The starting design is a 69-residue minibinder that lays its second and third helices against a helical face of a DinB superfamily protein from Pirellula sp. SH-Sr6A. No binder here was made or tested; structures and binding effects alike are predictions.

Target sequence: MSNNRRDVSGIRMCLNHSQSGIEEGLVELEQDFRIWFEHPHQRPYWSKLMEHLVSFRWVLDQHFTRVAGEGYLEHVACQRPGLYSDLRDIECWQWRLIDRLDSIIHDVQTFDSQRDEIADIEDEFRRLHGEILDEESQERLLVERGLA

Starting binder: MTPVEIARELVERAKATDDLDVLEELKDAMLAVVADVLINGGGDSSDTTKELFELMDELNREIQKKEAQ

Backbone model:
Amino acid sequence: MSNNRRDVSGIRMCLNHSQSGIEEGLVELEQDFRIWFEHPHQRPYWSKLMEHLVSFRWVLDQHFTRVAGEGYLEHVACQRPGLYSDLRDIECWQWRLIDRLDSIIHDVQTFDSQRDEIADIEDEFRRLHGEILDEESQERLLVERGLA
Amino acid sequence: MTPVEIARELVERAKATDDLDVLEELKDAMLAVVADVLINGGGDSSDTTKELFELMDELNREIQKKEAQ
Repeated sequence: MSNNRRDVSGIRMCLNHSQSGIEEGLVELEQDFRIWFEHPHQRPYWSKLMEHLVSFRWVLDQHFTRVAGEGYLEHVACQRPGLYSDLRDIECWQWRLIDRLDSIIHDVQTFDSQRDEIADIEDEFRRLHGEILDEESQERLLVERGLA
Repeated sequence: MTPVEIARELVERAKATDDLDVLEELKDAMLAVVADVLINGGGDSSDTTKELFELMDELNREIQKKEAQ
């Protein structure tokens, strides 16, 4: 019993640390999109946005690998029967978030000023930003339910 | 050529030029390689992806070095 609670508490700290990297990346990308929107023909701003997008994609993927499958949340779900369906819902959500991020990366990579508007891509990222924060909150909630 | 072999070639080409316009093109090509592997799974392991990011960092260091000249 005490080892299980210490294990979950350690998982809480690791999860929060990993989530901090996600939040830093999201803030950075919000600024990158704003700068690109303000200077749409300046290639260094597009290039910086692309660099931070691919880096964030890797950071987000590594985070989900750490927390799902055989990671942090699976460890918690093993301690509390009944959490498995919630874990599977989170994993499905993570896949959808990755798919949406990949769509944004593709849209930035193939941006055509005669056909596309930067504001539309920035709006999709802003919505994705909010959904990632919501998903991160559900990860924390699953860990707290494992403590109960 | 594998994505890693392509990325290594981009770094070698960056070492061989002082032309900043060419360096910008090499950076864009590297970003395309990395994005393709991430989105389409062109590499089949996290080790491949980690090596690609290390090569992108190396390319960035070459570019910074040439810009400082």

On the binder's second helix, Glu24 and Asp28 form salt bridges with target Arg43, and Lys27 forms one with target Glu51. Leu31, Val34, Leu38 and Ile39 follow, covering a stretch of the target from Met50 and Val54 to Ile105. On the binder's third helix, Ser46, Thr49 and Phe53 gather around target Trp58, while Asn60 hydrogen-bonds to target Glu51. This design is the current lead until a variant outranks it.

The first variant changes binder Ala32 to Pro and Phe53 to Trp. Ala32 grazes target Gln109, while Phe53 rests against target Val54, Ser55 and Trp58. Carrying both, the modelled complex appears far less stable than the current lead. No reliable pose emerges. Proline disrupts helical hydrogen bonding and is a plausible cause, but the larger ring could also contribute.

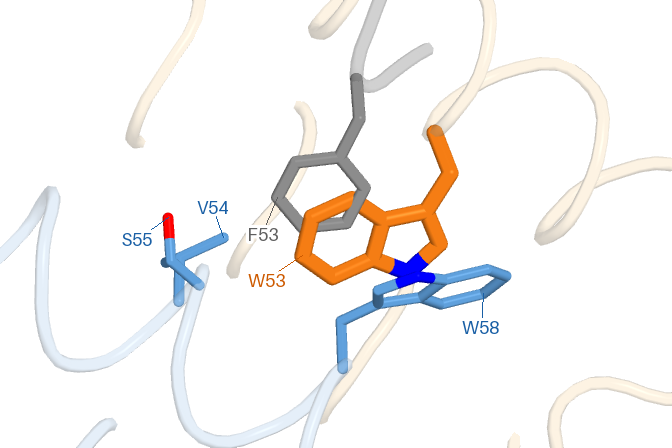
Phe53 to Trp beside target Val54, Ser55 and Trp58, with the old side chain gray, the new one orange and target residues blue. Each close-up shows one of several predicted models, with close polar atoms joined by dashes; the text goes by what most predictions agree on, which may be fewer bonds.

Next comes binder Leu38 to Arg. The leucine lies against target Val54, Arg57 and Trp58, with a backbone hydrogen bond to Arg57. Predicted affinity falls sharply, and the binder finds no dependable placement. A positive charge probably suits neither this largely nonpolar patch nor the neighboring target arginine.

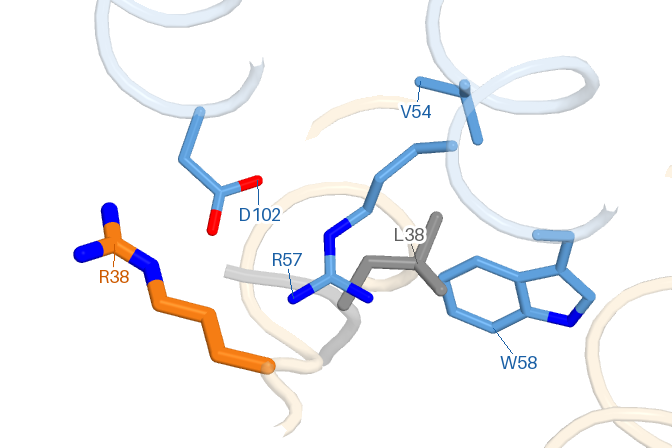
Leu38 to Arg, with target Val54, Arg57, Trp58 and Asp102.

Binder Ser46 to Val replaces a small polar residue touching target Trp58. Compared with the current lead, this variant shows a gain in predicted affinity. Valine meets the same tryptophan, and its methyl groups likely complement the ring better than a hydroxyl does. Val46 is carried forward.

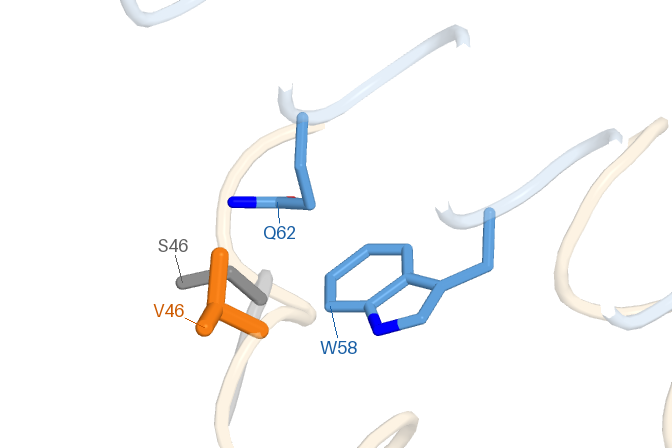
Ser46 to Val, with target Trp58 and Gln62.

Binder Glu24 to Asp shortens a side chain lying along target Arg43, while Phe53 to Glu replaces the ring beside target Val54, Ser55 and Trp58. The predicted effect on target engagement is a large reduction. Asp24 has no lasting contact, Glu53 keeps only Trp58, and binder Leu38 and Val46 lose that tryptophan. A charge may unsettle this nonpolar cluster, although neither substitution is isolated.

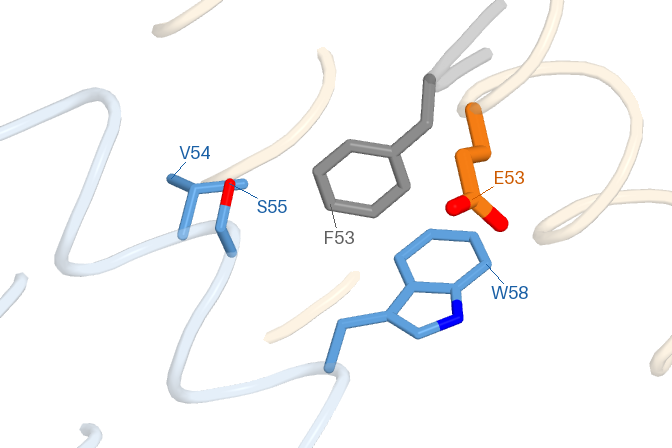
Phe53 to Glu, with target Val54, Ser55 and Trp58.

Binder Phe53 to Ala, on its own, cuts the same ring back to a methyl group. This substitution is predicted to reduce affinity greatly. Ala53 makes no consistent contact, binder Leu38 and Val46 again leave target Trp58, and binder Glu24 no longer lies along target Arg43. A new contact between binder Ile39 and target His106 does not compensate. The ring seems to hold its neighbors in place as well as making contacts itself.

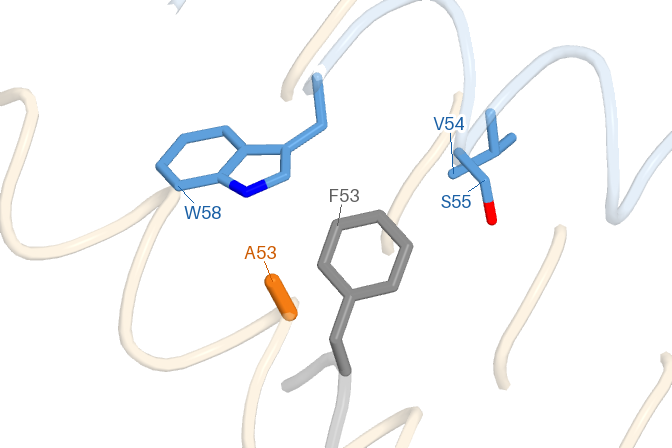
Phe53 to Ala, with target Val54, Ser55 and Trp58.

Binder Glu25 to Asp and Asp47 to Glu alter residues that have no regular contact with the target. With both, the modelled complex appears more stable than the current lead. Asp25 forms a salt bridge with target Arg43, while Glu47 stays out of the interface. The new charge pair is a reasonable explanation, though the substitutions are not separated. Both are kept.

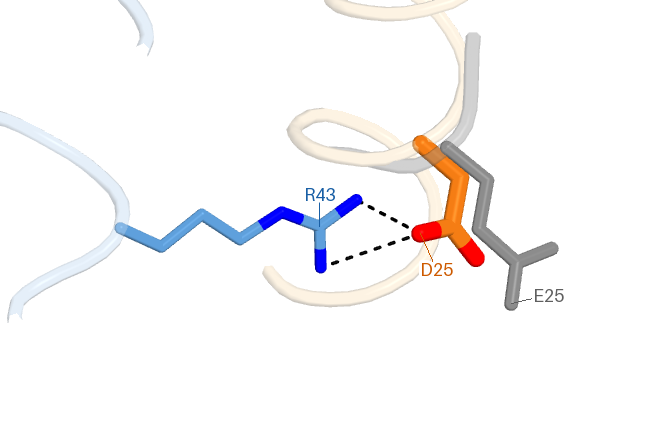
Glu25 to Asp, with target Arg43.

Binder Leu38 to Trp enlarges the residue nestled among target Val54, Arg57 and Trp58. Predicted affinity is much reduced. The pose shifts, and Trp38 meets target Met50, Val54, Ile105 and Gln109. Binder Asp28, Ile39 and Val46 lose their contacts with target Trp46, Asp102 and Trp58, respectively. Since arginine also fares badly here, the site probably selects for size as well as nonpolar character.

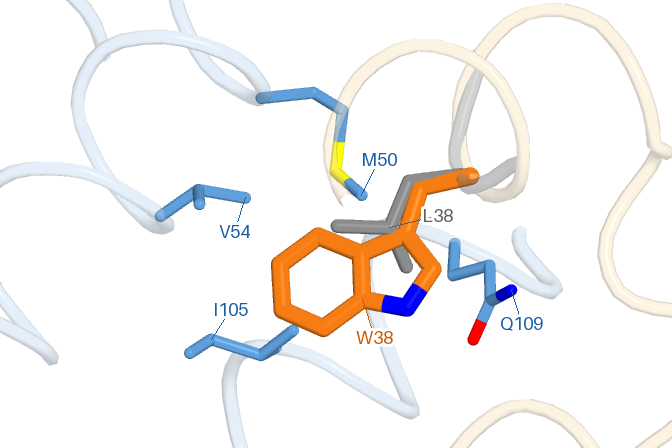
Leu38 to Trp, with the old binder laid onto the new pose and target Met50, Val54, Ile105 and Gln109 drawn.

The next variant combines binder Asp28 to Ile with Thr49 to Ile. Asp28 pairs with target Arg43, touches target Trp46 and hydrogen-bonds to target Ser47; Thr49 touches target Trp58. Against the current lead, the binder gains predicted affinity. Ile28 keeps only Trp46, and Ile49 stays on Trp58. Binder Glu24 trades its Arg43 salt bridge for a hydrogen bond to target Ser47, which binder Lys27 now touches too. Nonpolar cover for the tryptophans may outweigh the lost polar bonds, though the credit cannot be divided. Both isoleucines join the current lead.

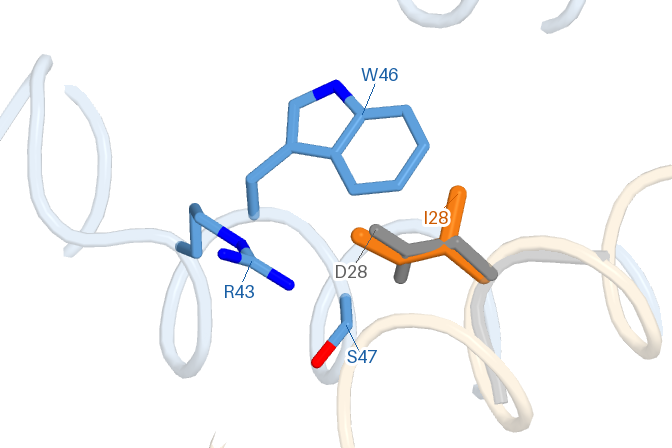
Asp28 to Ile, with target Arg43, Trp46 and Ser47.

Binder Glu24 to Asp now comes with Lys27 to Thr. Glu24 reaches target Arg43 and Ser47, while Lys27 touches Ser47 and pairs with target Glu51, despite the like charge of target Lys48 nearby. Predicted engagement drops steeply. Asp24 only brushes Arg43, Thr27 only brushes Ser47, and binder Asp57 sits near the like-charged Glu51. The shorter side chains apparently cannot span the gap, and threonine offers no charge to balance Glu51.

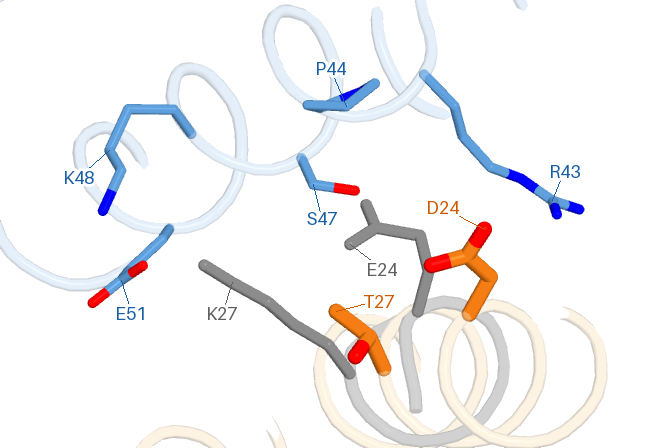
Lys27 to Thr and Glu24 to Asp, with target Arg43, Pro44, Ser47, Lys48 and Glu51.

Binder Ile28 to Gln and Ile39 to Lys put polar side chains in place of those touching target Trp46 and target Asp102 and Ile105, respectively. Together they are predicted to leave affinity about the same. The pose, however, is different. Gln28 has no lasting partner, while Lys39 lies against target Trp46 and Met50, hydrogen-bonds to target Ser47, makes a backbone hydrogen bond to target Arg43 and pairs with target Glu51. This says little about tolerance in the original pose, and the current lead stays.

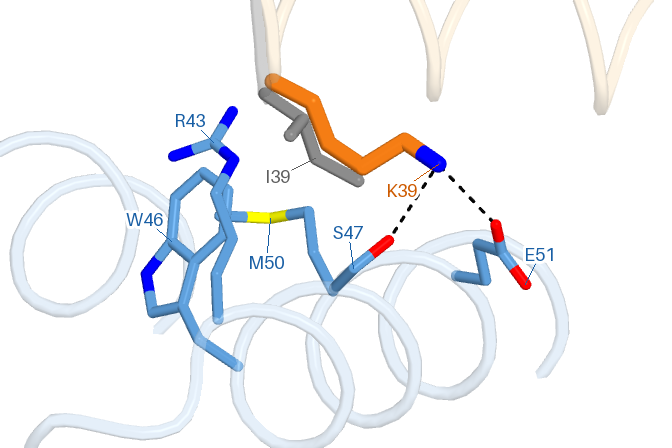
Ile39 to Lys, with the old binder laid onto the new pose and target Arg43, Trp46, Ser47, Met50 and Glu51 drawn.

Binder Lys27 to Tyr removes the charge paired with target Glu51. Carrying tyrosine, the modelled complex appears less stable than the current lead. Tyr27 hydrogen-bonds to Glu51, but binder Asn60 stops doing so, and binder Glu24 swaps its bond to target Ser47 for a salt bridge with target Arg43. A neutral hydroxyl seems an incomplete replacement for lysine's charge.

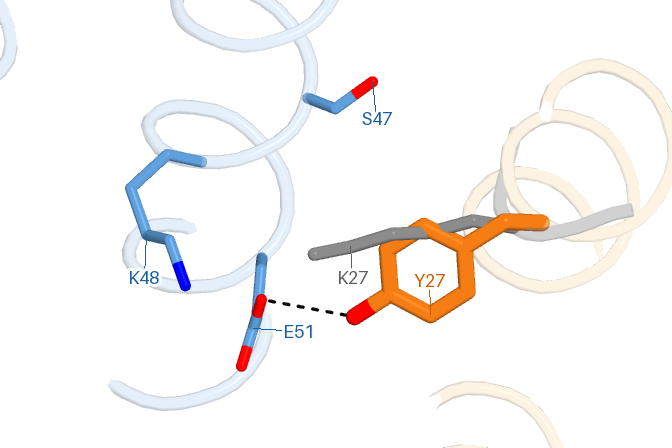
Lys27 to Tyr, with target Ser47, Lys48 and Glu51.

Binder Glu24 to Asp, at the contact with target Arg43 and Ser47, is next paired with Ile49 to Ser, beside target Trp58. Predicted affinity declines. Asp24 forms a salt bridge with Arg43 but makes no bond to Ser47, which binder Lys27 and Leu31 also leave. Ser49 still touches Trp58, presumably covering less of it. Either substitution could be responsible.

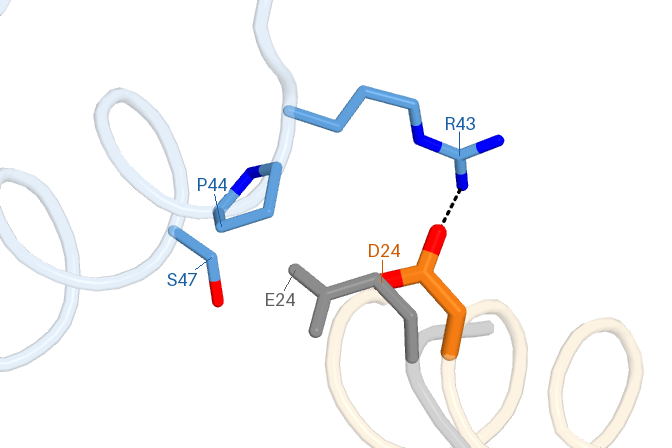
Glu24 to Asp, with target Arg43, Pro44 and Ser47.

Binder Ile28 to Trp enlarges the residue resting on target Trp46. Relative to the current lead, the binder shows essentially no change in predicted affinity. Trp28 keeps that contact and extends to target Ser47, Met50 and Gln109. There seems to be room here, but the contacts do not explain why wider coverage brings no gain. Ile28 is retained.

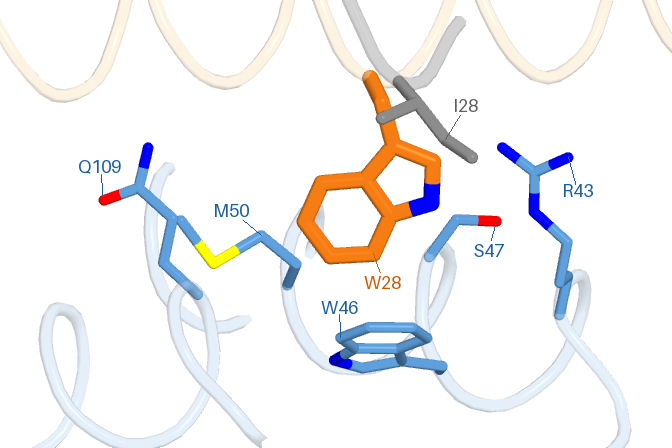
Ile28 to Trp, with target Arg43, Trp46, Ser47, Met50 and Gln109.

Binder Leu31 to Met comes with Asn60 to Thr. Leu31 sits against target Ser47, Met50 and Glu51, and Asn60 hydrogen-bonds to that glutamate. The predicted effect on engagement is a large loss. Met31 keeps the same neighbors, but Thr60 scarcely reaches Glu51, and binder Asp57 again approaches that like charge. Poorer pairing of Glu51 may be the cause, although methionine's greater flexibility could also cost something.

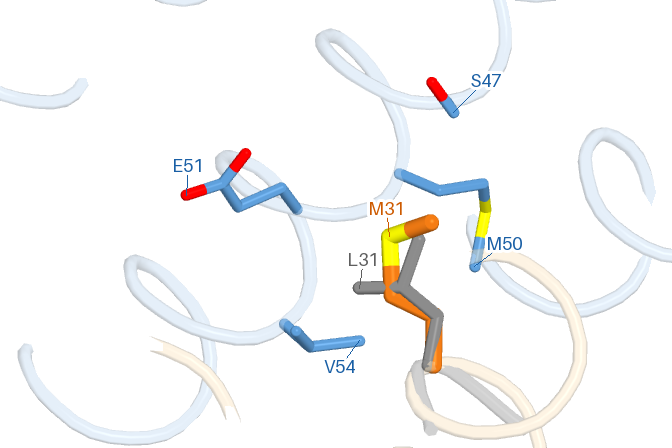
Leu31 to Met, with target Ser47, Met50, Glu51 and Val54.

Binder Glu24 to Lys reverses the charge beside target Arg43, and Leu31 to Glu adds a charge beside target Met50 and Glu51. These substitutions are expected to reduce affinity severely. The pose shifts, leaving Lys24 without a regular partner and Glu31 only skimming target Val54, Ser55 and Trp58. Binder Asp25 and Lys27 lose their salt bridges. Each new residue would face a like charge in the original pose, so repulsion is a likely factor.

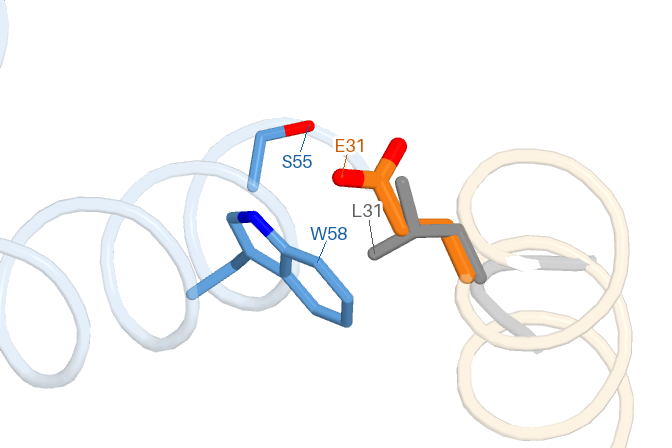
Leu31 to Glu, with the old binder laid onto the new pose and target Ser55 and Trp58 drawn.

Binder Lys27 to Asp and Leu38 to Glu put acids in place of the partner of target Glu51 and the leucine among target Val54, Arg57 and Trp58. With both, the modelled complex appears far less stable than the current lead. No credible pose is found. Asp27 would probably repel Glu51, while Glu38 would bring charge into a mostly nonpolar site; either might suffice.

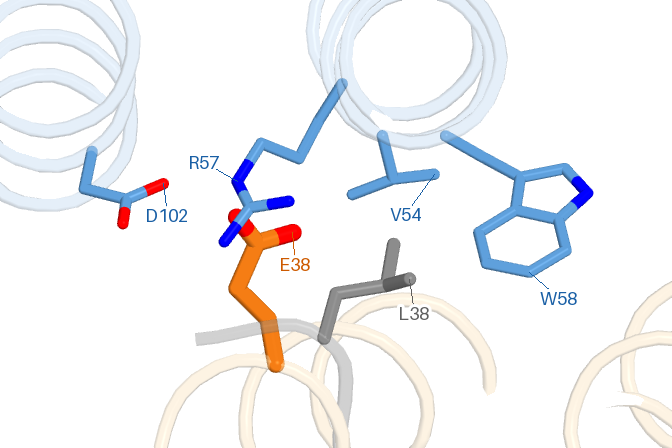
Leu38 to Glu, with the variant laid onto the earlier design's pose and target Val54, Arg57, Trp58 and Asp102 drawn.

Binder Leu31 to Val shortens the residue against target Ser47, Met50 and Glu51, while Phe53 to Trp enlarges the ring against target Val54, Ser55 and Trp58. Predicted affinity is reduced. Val31 and binder Lys27 both lose Ser47, while binder Glu24 picks up target Pro44. Trp53 keeps the phenylalanine's partners, hinting that proline did more of the damage in the first variant. Here, either valine's shorter reach or tryptophan's bulk could explain the loss.

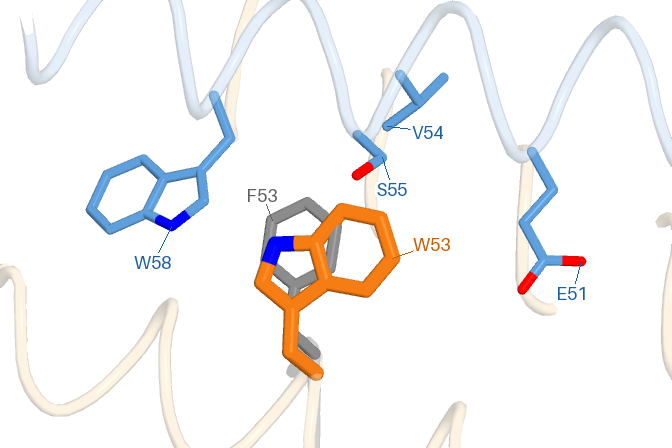
Phe53 to Trp, with target Glu51, Val54, Ser55 and Trp58.

The best design overall carries Glu25 to Asp, Asp28 to Ile, Ser46 to Val, Asp47 to Glu and Thr49 to Ile. It is predicted to bind far better than the starting design, through a confidently modelled interface.

Final binder: MTPVEIARELVERAKATDDLDVLEDLKIAMLAVVADVLINGGGDSVETIKELFELMDELNREIQKKEAQ

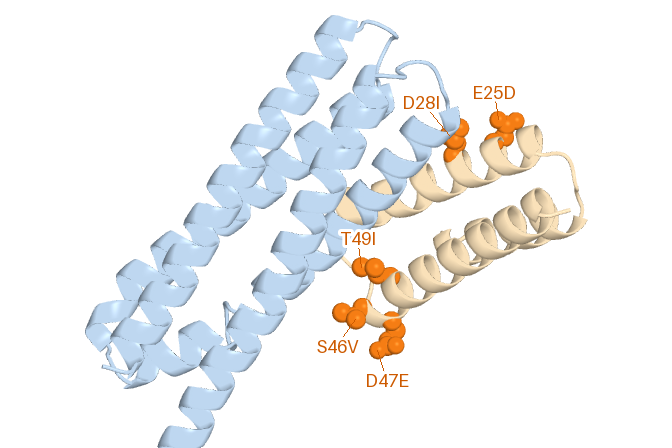
The final complex, with the target pale blue, the binder pale orange and side chains that differ from the start as orange spheres.

For this target, the predictions favor a closely fitted nonpolar core with complementary polar residues beside it. Target Val54 and Trp58 anchor the core, calling for leucine at binder position 38, an aromatic ring such as phenylalanine at 53, and branched nonpolar side chains at 46 and probably 49. Binder Leu31, Val34, Ile39 and Met56 complete the surface, while position 28 accepts isoleucine or tryptophan against target Trp46.

Among the polar contacts, the favored design offers target Arg43 an acid at binder position 25, target Ser47 a glutamate at 24, and target Glu51 a lysine at 27 and an asparagine at 60. Of these, only Lys27 is examined on its own. The predictions argue against charge or extra bulk at binder position 38 and against removing the ring at 53. More tentatively, they discourage charge at 31, proline within the second helix, shortened polar partners, and like charges facing target Arg43 or Glu51.